# A nanobody against the acidic face of CutA

This site on CutA, a bacterial divalent-cation tolerance protein, mixes hydrophobic side chains with many exposed carboxylates. A binder has to cover the greasy surface while leaving each acid with water or a hydrogen-bonding partner, since burying an unpaired charge is costly.

Target sequence: MLVVSCTVPSVEVAQAISRVVVMEGLCACVNQIPNVVSYYVYEGEFCEDEELLLLMKTSEQNYQALEARLKELHPYDVPEIIASPITEGSPEYLSWMKSTLK

Starting nanobody (VHH): EVQLVESGGGLVQAGGSLRLSCAASGSISGVDVVGWYRQAPGKQRVVVASISSGGSTYYSNSVKGRFTISRDNAKNTVYLQMNSLKPEDTAVYYCWLLVASTGSYWGQGTQVTVSS

Modelled complex:
């Protein structure tokens, strides 16, 4: 099982993407974290962006389909999409995730 | 399949106003999110404003209180009213639509130049 992190520029995009990926069975759950500030350097310029962070709970099997779907829906050319393995979790919650995912 | 054409850009003095329009080739009544994005020279394209199908709006902090996004479903058109313009608002402005069933669509952009 994976937690996939994706940043989005506005709450409307966050809500639309979350509905799609849950309803299509690509994610069991999506958490929206508002008021995220991203700091980075892009082409020599220091950047500071206000965004929302999506934490998407999914399977390794669904990852490629999820990434492709996010790229279709996301307004940016190179959206932040990164995955981390779930190494430990409550058995009941992980079982629920498996039953919900395609 | 959905094509977007922006208009209403141009040269304006600081403190002035412009109204951008985005005409869609099809109905926008079923569109989940409509947004305006802008790209200044040498910078990334960033969100300016968005409006959901339910009418919820978002504005970036740099434009809050000065810009107003709206949609006219009967005309299949999205608007950005830009007031109290600043030189920092100089950019190419892009219209963006999200249709959850198919994906997203971009316009070609319209130049806005704010002189001091």
């Amino acid at each position: 099982m994976l937690v996939v992190s994706c940043t989005v520029p506005s709450v409307e995009v966050a809500q639309a993407i979350s509905r799609v990926v849950v309803m299509e069975g690509l994610c069991a759950c999506v958490n929206q974290i508002p008021n995220v500030v991203s700091y980075y350097v892009y082409e020599g310029e220091f950047c500071e962006d206000e965004e929302l962070l999506l934490l998407m709970k999914t399977s390794e099997q669904n990852y490629q389909a999820l990434e492709a779907r996010l790229k279709e829906l996301h307004p940016y050319d190179v959206p932040e999409i990164i995955a981390s393995p779930i190494t430990e979790g409550s058995p009941e919650y992980l079982s629920w995730m498996k039953s919900t995912l395609k | 399949e959905v094509q977007l054409v922006e208009s209403g850009g141009g040269l304006v003095q600081a403190g002035g106003s412009l109204r951008l329009s985005c005409a869609a080739s099809g109905s926008i009544s079923g569109v989940d999110v409509v947004g305006w994005y802008r790209q200044a020279p040498g910078k990334q394209r960033v969100v300016v404003a968005s409006i959901s199908s339910g009418g919820s709006t978002y504005y970036s902090n740099s434009v809050k209180g000065r810009f107003t996004i709206s949609r006219d479903n009967a005309k299949n058109t999205v608007y950005l009213q830009m007031n109290s313009l600043k030189p920092e608002d100089t950019a190419v402005y892009y219209c963006w639509l999200l249709v959850a069933s198919t994906g997203s669509y971009w316009g070609q952009g319209t130049q806005v130049t704010v002189s001091s």

All structures and binding outcomes here come from computational prediction, and none has been measured. Residues are numbered sequentially along each chain, not by an antibody scheme. Every edit is to the nanobody, and each trial builds on the baseline, the best design so far.

At the start, the nanobody's CDR1 and CDR2 loops meet target Glu12, CDR3 lies along the helix bearing target Arg69, Glu72 and Leu73, and the framework rests on target Pro9, Pro75 and Tyr76.

## CDR2 and CDR3 across the helices

Trial 1 changes serine 52 to glycine, tyrosine 58 to serine and leucine 98 to phenylalanine, making the nanobody a better predicted binder than the starting design. In CDR3, Leu98 packs only against target Leu73, whereas Phe98 also reaches Ala16, Ile17 and Val20, plausibly filling a hydrophobic patch between helices. In CDR2, Gly52 largely withdraws from target Glu12. Ser58 gives up the tyrosine's packing on target Ser10 and hydrogen-bonds to Glu12, as binder Ser56 now does, while binder Ser50 loses its bond to that residue. The edits share the credit, and all enter the baseline.

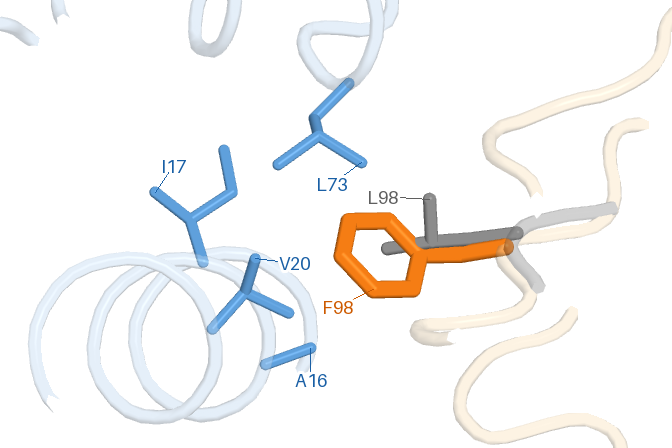
Leucine 98 to phenylalanine beside target Ala16, Ile17, Val20 and Leu73, with the old side chain gray, the new one orange and target residues blue. The close-ups each come from a single predicted structure, whose polar contacts are dashed; the text counts only contacts that most of the models share.

Trial 2 combines serine 50 to alanine, glycine 52 to serine and phenylalanine 98 to aspartate, and the predicted verdict is strongly destabilizing. No reliable binding geometry emerges. Ala50 lacks the hydroxyl that bonds to target Ser10, and Asp98 would put a charge into the hydrophobic patch. Either could be costly, and the restored Ser52 cannot be judged separately.

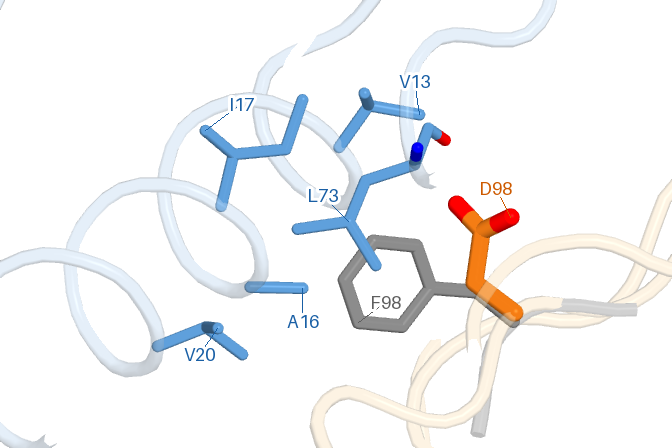
Phenylalanine 98 to aspartate, overlaid on the baseline pose near target Ala16, Ile17, Val20 and Leu73.

## CDR2 beside target Ser10 and Glu12

With serine 58 to tyrosine in trial 3, predicted binding is far weaker than the baseline's. The serine's hydroxyl, which bonds to target Glu12, is replaced by a bulky phenol, and the complex cannot be placed with confidence. The starting design accommodates Tyr58, so its cost seems to depend on the accompanying residues at 52 and 98.

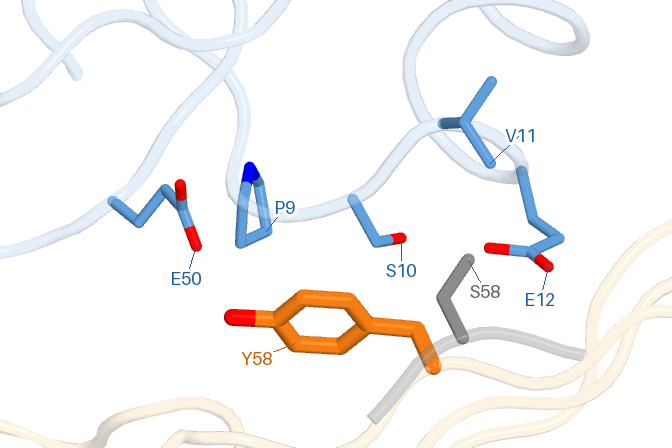
Serine 58 to tyrosine near target Ser10, Val11 and Glu12.

In trial 4, the serine 58 to histidine variant is expected to bind more weakly than the baseline. His58 packs against target Ser10, as the original tyrosine does, and loses the hydrogen bond to Glu12. Binder Ser50 picks up a bond to Glu12 in place of packing on it, apparently without making up the loss.

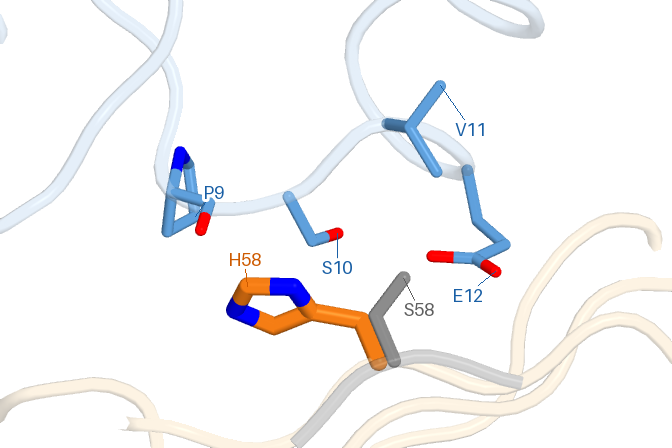
Serine 58 to histidine near target Pro9, Ser10 and Glu12.

Trial 5 takes serine 50 to leucine, serine 58 to phenylalanine and, in CDR3, alanine 100 to valine. Together they sharply lower predicted affinity and leave no dependable pose. The CDR2 edits replace the partners of target Ser10 and Glu12 with side chains that cannot hydrogen-bond. Ala100 binds target Arg69 through a backbone hydrogen bond, which valine could in principle keep.

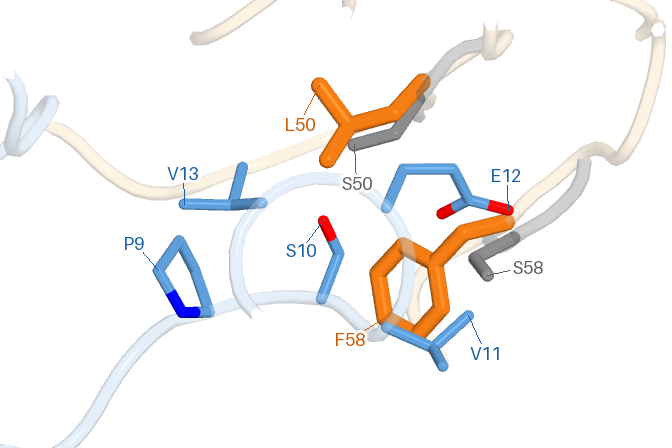
Serine 50 to leucine and serine 58 to phenylalanine, superimposed on the baseline pose near target Ser10 and Glu12.

In trial 6, serine 58 to aspartate seems to strongly disfavor complex formation, and the prediction settles on no clear arrangement. Aspartate is small, but it puts a negative charge where serine bonds to target Glu12. Repulsion is the likely cause, suggesting that small size alone is insufficient here.

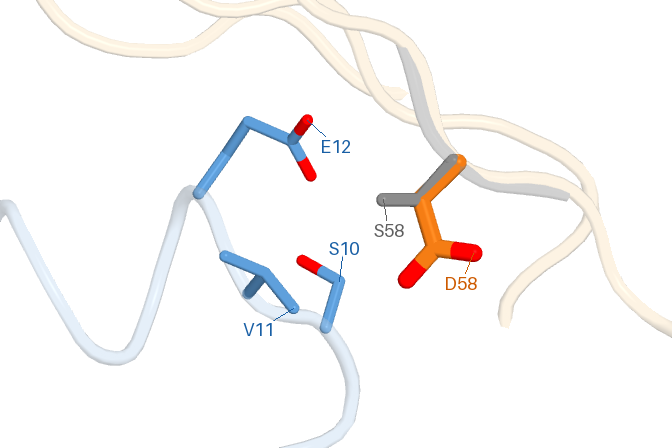
Serine 58 to aspartate beside target Ser10, Val11 and Glu12.

## The loops along both helices

Trial 7 changes phenylalanine 98 to tryptophan, alanine 100 to valine and serine 104 to asparagine, giving a much poorer predicted binder with no trustworthy pose. Tryptophan may be too large for the patch that Phe98 covers, and asparagine may not reproduce the bond from Ser104 to the backbone of target Glu72. Valine adds branching near target Arg69. The trial cannot separate these effects.

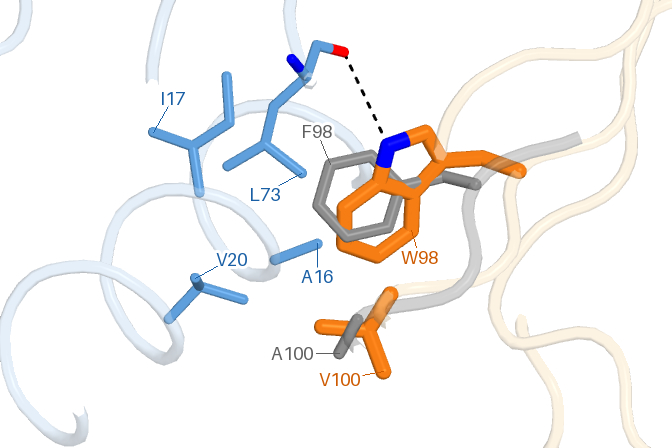
Phenylalanine 98 to tryptophan and alanine 100 to valine, with target Ala16, Ile17, Val20 and Leu73.

For trial 8, the edits are valine 33 to tyrosine, serine 58 to lysine and glycine 103 to tryptophan; the computed effect is severely destabilizing. The nanobody's placement becomes uncertain. Val33 in CDR1 packs against target Glu12 and Gly103 in CDR3 grazes target Leu73, so large rings could crowd either spot. Lys58 complements Glu12 in charge but has a much longer reach than serine.

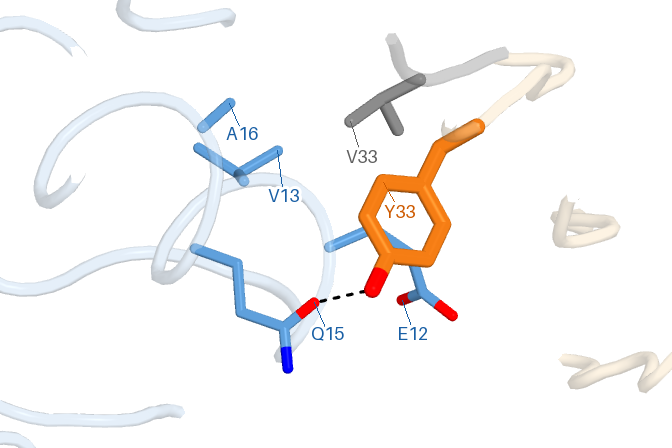
Valine 33 to tyrosine near target Glu12, Val13, Gln15 and Ala16.

With serine 50 to proline in trial 9, modelled binding falls far below the baseline's. Pro50 still packs on target Glu12 but cannot hydrogen-bond to Ser10. Binder Ser56 also loses its bond to Glu12, although Ser58 gains a backbone one. Both the missing hydroxyl and proline's constraint on the backbone could contribute.

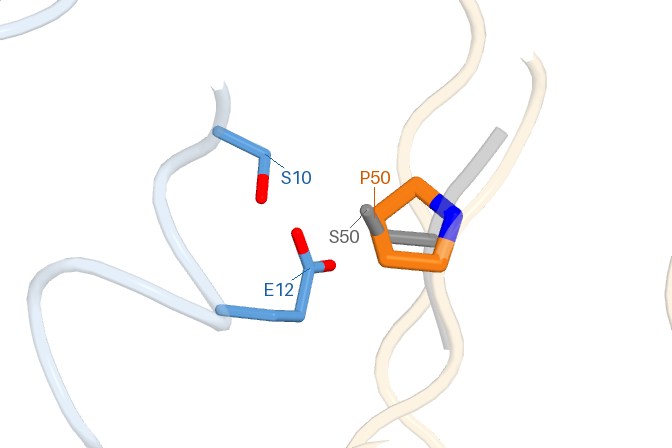
Serine 50 to proline beside target Ser10 and Glu12.

In trial 10, the glycine 103 to asparagine variant is predicted to bind about as strongly as the baseline. Like glycine, Asn103 only skims the target, here at Glu72 and Leu73. Binder Thr102 gains a backbone hydrogen bond to target Arg69 and binder Ser104 packs on Leu73, without a net benefit. The position appears to have room for a side chain, but the baseline keeps glycine.

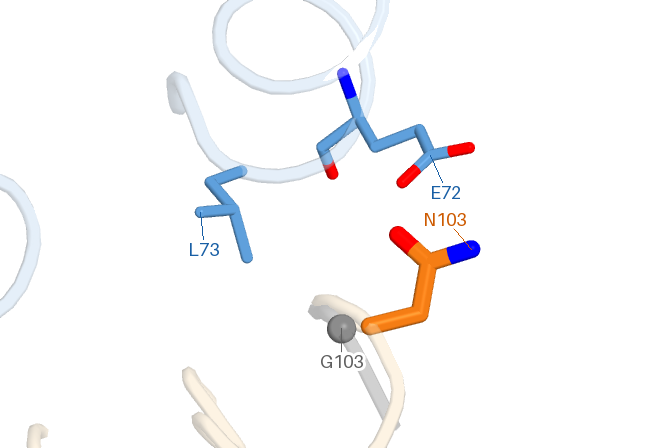
Glycine 103 to asparagine near target Glu72 and Leu73.

Trial 11 brings serine 50 to lysine, tryptophan 96 to tyrosine and serine 104 to tyrosine, which greatly reduce expected affinity. With no convincing pose, only the old contacts offer clues. Trp96 in CDR3 packs on target Val13 and Pro75, which a smaller ring may cover less well. The two serines make close hydrogen bonds, to target Ser10 and the Glu72 backbone, that long replacements would struggle to keep.

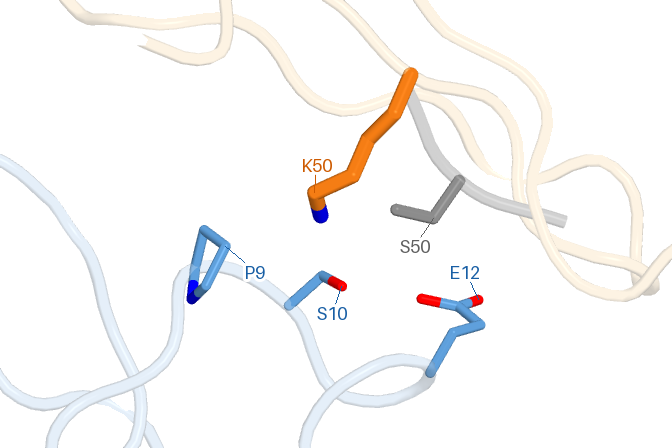
Serine 50 to lysine near target Pro9, Ser10 and Glu12.

In trial 12, valine 33 to glycine, serine 50 to arginine, glycine 52 to leucine and threonine 57 to isoleucine appear to heavily disfavor the complex, leaving its geometry unresolved. All four positions border target Glu12, though 52 and 57 touch it only lightly. Gly33 removes packing, while Arg50 and Leu52 add bulk. As with the lysine variants, an added positive charge does not rescue the combination.

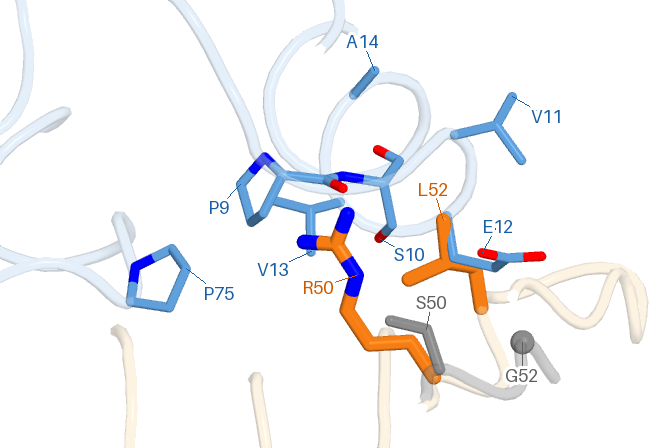
Serine 50 to arginine and glycine 52 to leucine, laid onto the baseline pose near target Ser10, Glu12 and Val13.

## The CDR2 hydrogen-bond network

Trial 13 changes serine 50 to asparagine and yields a better predicted binder than the baseline. Asn50 keeps the hydrogen bond to target Ser10 and shifts its packing from Glu12 to Ser10. Binder Thr57 gains a backbone bond to target Glu12. In the framework, Arg45 forms a salt bridge with target Asp77 and Lys43 packs on target Glu45. The slightly longer, neutral amide may seat the whole nanobody more favorably, and Asn50 joins the baseline.

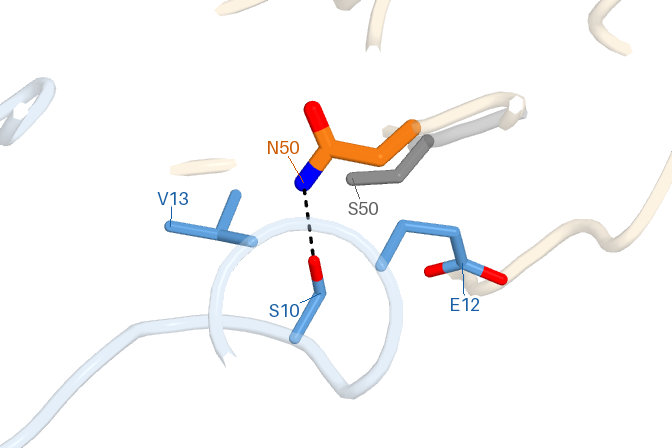
Serine 50 to asparagine beside target Ser10, Glu12 and Val13.

Trial 14 combines asparagine 50 to serine, serine 58 to tyrosine and valine 99 to isoleucine, with a heavily destabilizing predicted result. Ser50 bonds to target Ser10 and Glu12, but Tyr58 trades its position's Glu12 bond for packing on Ser10. In CDR3, Ile99 loses the valine's faint contact with target Leu73. Binder Tyr37 gains packing on target Pro9, while binder Val33 leaves target Val13 and binder Ser104 loses its main-chain pairing with target Glu72. Trials 3 and 13 point to the CDR2 edits as the likely causes.

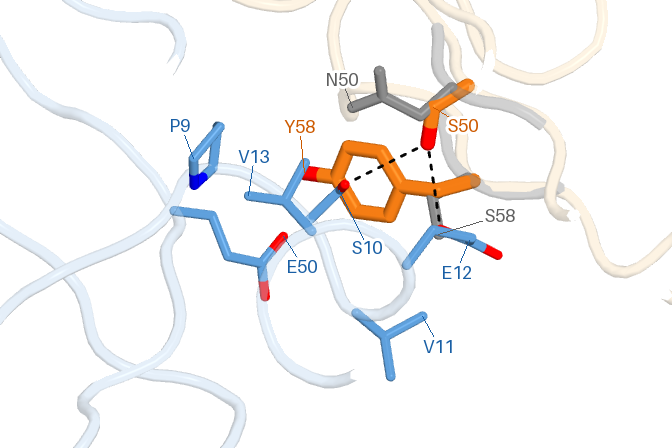
Asparagine 50 to serine and serine 58 to tyrosine near target Ser10, Val11 and Glu12.

With asparagine 50 to tyrosine, serine 56 to threonine, serine 58 to asparagine and phenylalanine 98 to tryptophan in trial 15, computed binding is much weaker than the baseline's. No credible pose remains. Each edit enlarges a residue already in contact, with target Ser10, Glu12 or the hydrophobic patch. Crowding is plausible even though the CDR2 replacements can all hydrogen-bond.

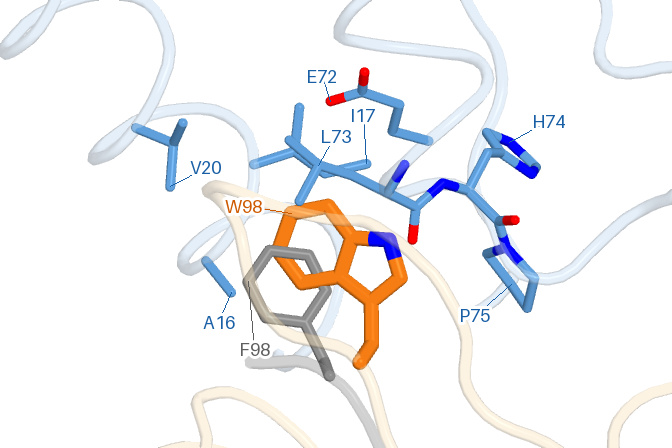
Phenylalanine 98 to tryptophan, overlaid on the baseline pose among target Ala16, Ile17, Val20 and Leu73.

## CDR3 and the rim of the interface

In trial 16, the variant with aspartate 32 to glutamate, threonine 57 to isoleucine, valine 99 to isoleucine and glycine 103 to methionine is predicted to bind more strongly than the baseline. Glu32 in CDR1 and Ile99 stay marginal, near target Ala16 and Leu73 respectively, and Ile57 keeps the backbone bond to target Glu12. The clearest change is Met103, whose flexible chain packs on target Glu72, where glycine barely reaches. Binder Thr102 gains a backbone bond to target Arg69, binder Ser104 bonds to the target's Leu73 backbone, and binder Tyr37 packs on target Pro9. CDR3 may be better anchored, though no edit is isolated. All four enter the baseline.

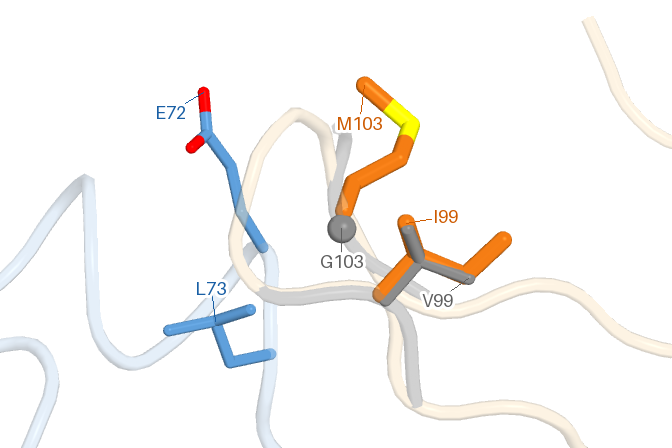
Glycine 103 to methionine and valine 99 to isoleucine near target Glu72 and Leu73.

Trial 17 takes isoleucine 57 to leucine, phenylalanine 98 to leucine, alanine 100 to valine and serine 104 to aspartate. Predicted affinity drops steeply, and the pose becomes unreliable. Ser104 bonds to the backbone of target Glu72 and Leu73, and an aspartate side chain cannot donate to those carbonyls. Leu98 probably covers less of the patch. Positions 57 and 100 make backbone bonds, so their part is unclear.

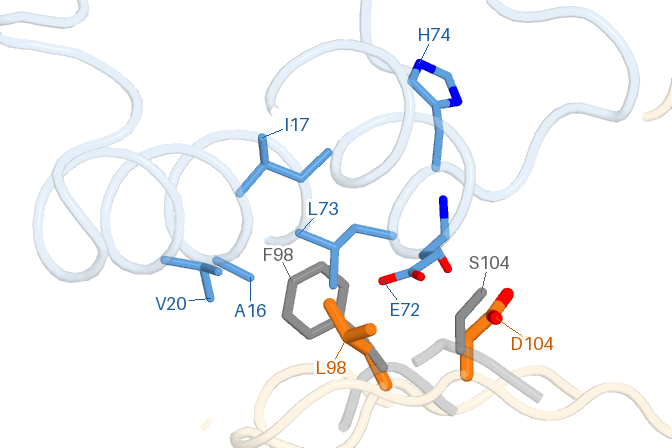
Phenylalanine 98 to leucine and serine 104 to aspartate near target Val20, Glu72 and Leu73.

In trial 18, asparagine 50 to serine, glycine 54 to aspartate, phenylalanine 98 to leucine and methionine 103 to glycine seem to greatly disfavor complex formation. Leu98 keeps target Leu73 but loses Ala16, Ile17 and Val20, and Gly103 gives up the packing on target Glu72. Ser50 bonds to target Ser10 and Glu12, while CDR2 position 54 makes no lasting contact as either residue. The salt bridge from binder Arg45 to target Asp77 disappears, as do backbone bonds from binder Val47 and Thr102 to target Tyr76 and Arg69. The interface appears to loosen well beyond the edited positions.

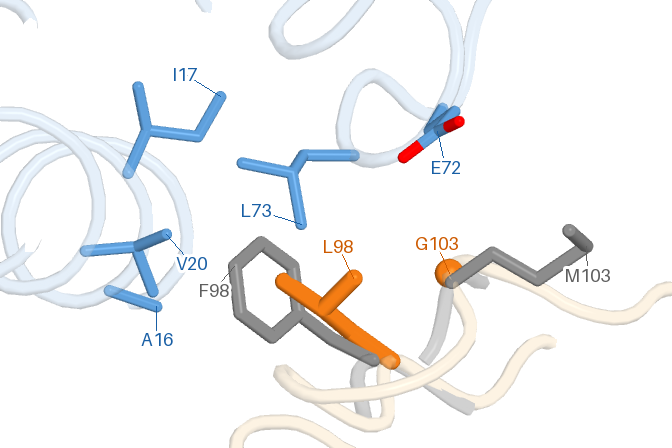
Phenylalanine 98 to leucine and methionine 103 to glycine, with target Ala16, Ile17, Val20, Glu72 and Leu73.

## What the target asks of a binder

The best design is that of trial 16, which carries the edits of trials 1 and 13 forward. It is predicted to bind far better than the start, with a confidently modelled interface.

Final nanobody: EVQLVESGGGLVQAGGSLRLSCAASGSISGVEVVGWYRQAPGKQRVVVANIGSGGSISYSNSVKGRFTISRDNAKNTVYLQMNSLKPEDTAVYYCWLFIASTMSYWGQGTQVTVSS

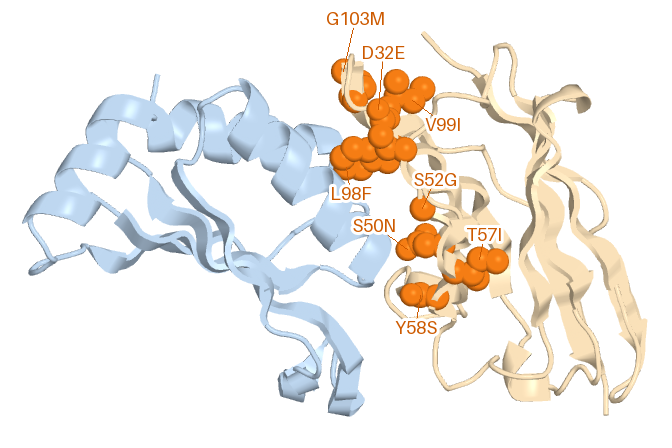
The whole final complex, with the target pale blue, the binder pale orange and side chains that differ from the start as orange spheres.

Around target Ser10 and Glu12, the predictions favor compact, neutral hydrogen-bonding side chains: binder Asn50, Ser56 and Ser58. Single edits support asparagine over serine or proline at 50, and serine over tyrosine, histidine or aspartate at 58.

On the hydrophobic patch formed by target Ala16, Ile17, Val20 and Leu73, they favor binder Phe98. Every variant replacing it fares far worse, although each carries other edits. Binder Ser104 suits the backbone of target Glu72 and Leu73, while position 103 tolerates more, with methionine adding packing in the best design.

Binder Val33, Tyr37, Trp96 and Trp106 pack across target Pro9, Val13, Pro75 and Tyr76, and binder Lys43 and Arg45 pair with target Glu45 and Asp77. These contacts are largely untested, but are sensible to preserve.

The predictions argue against acids facing target Glu12 or the hydrophobic patch, and against bulky side chains at binder positions 50 and 58. Despite the site's acidity, no variant adding lysine or arginine at those two positions improves on its baseline.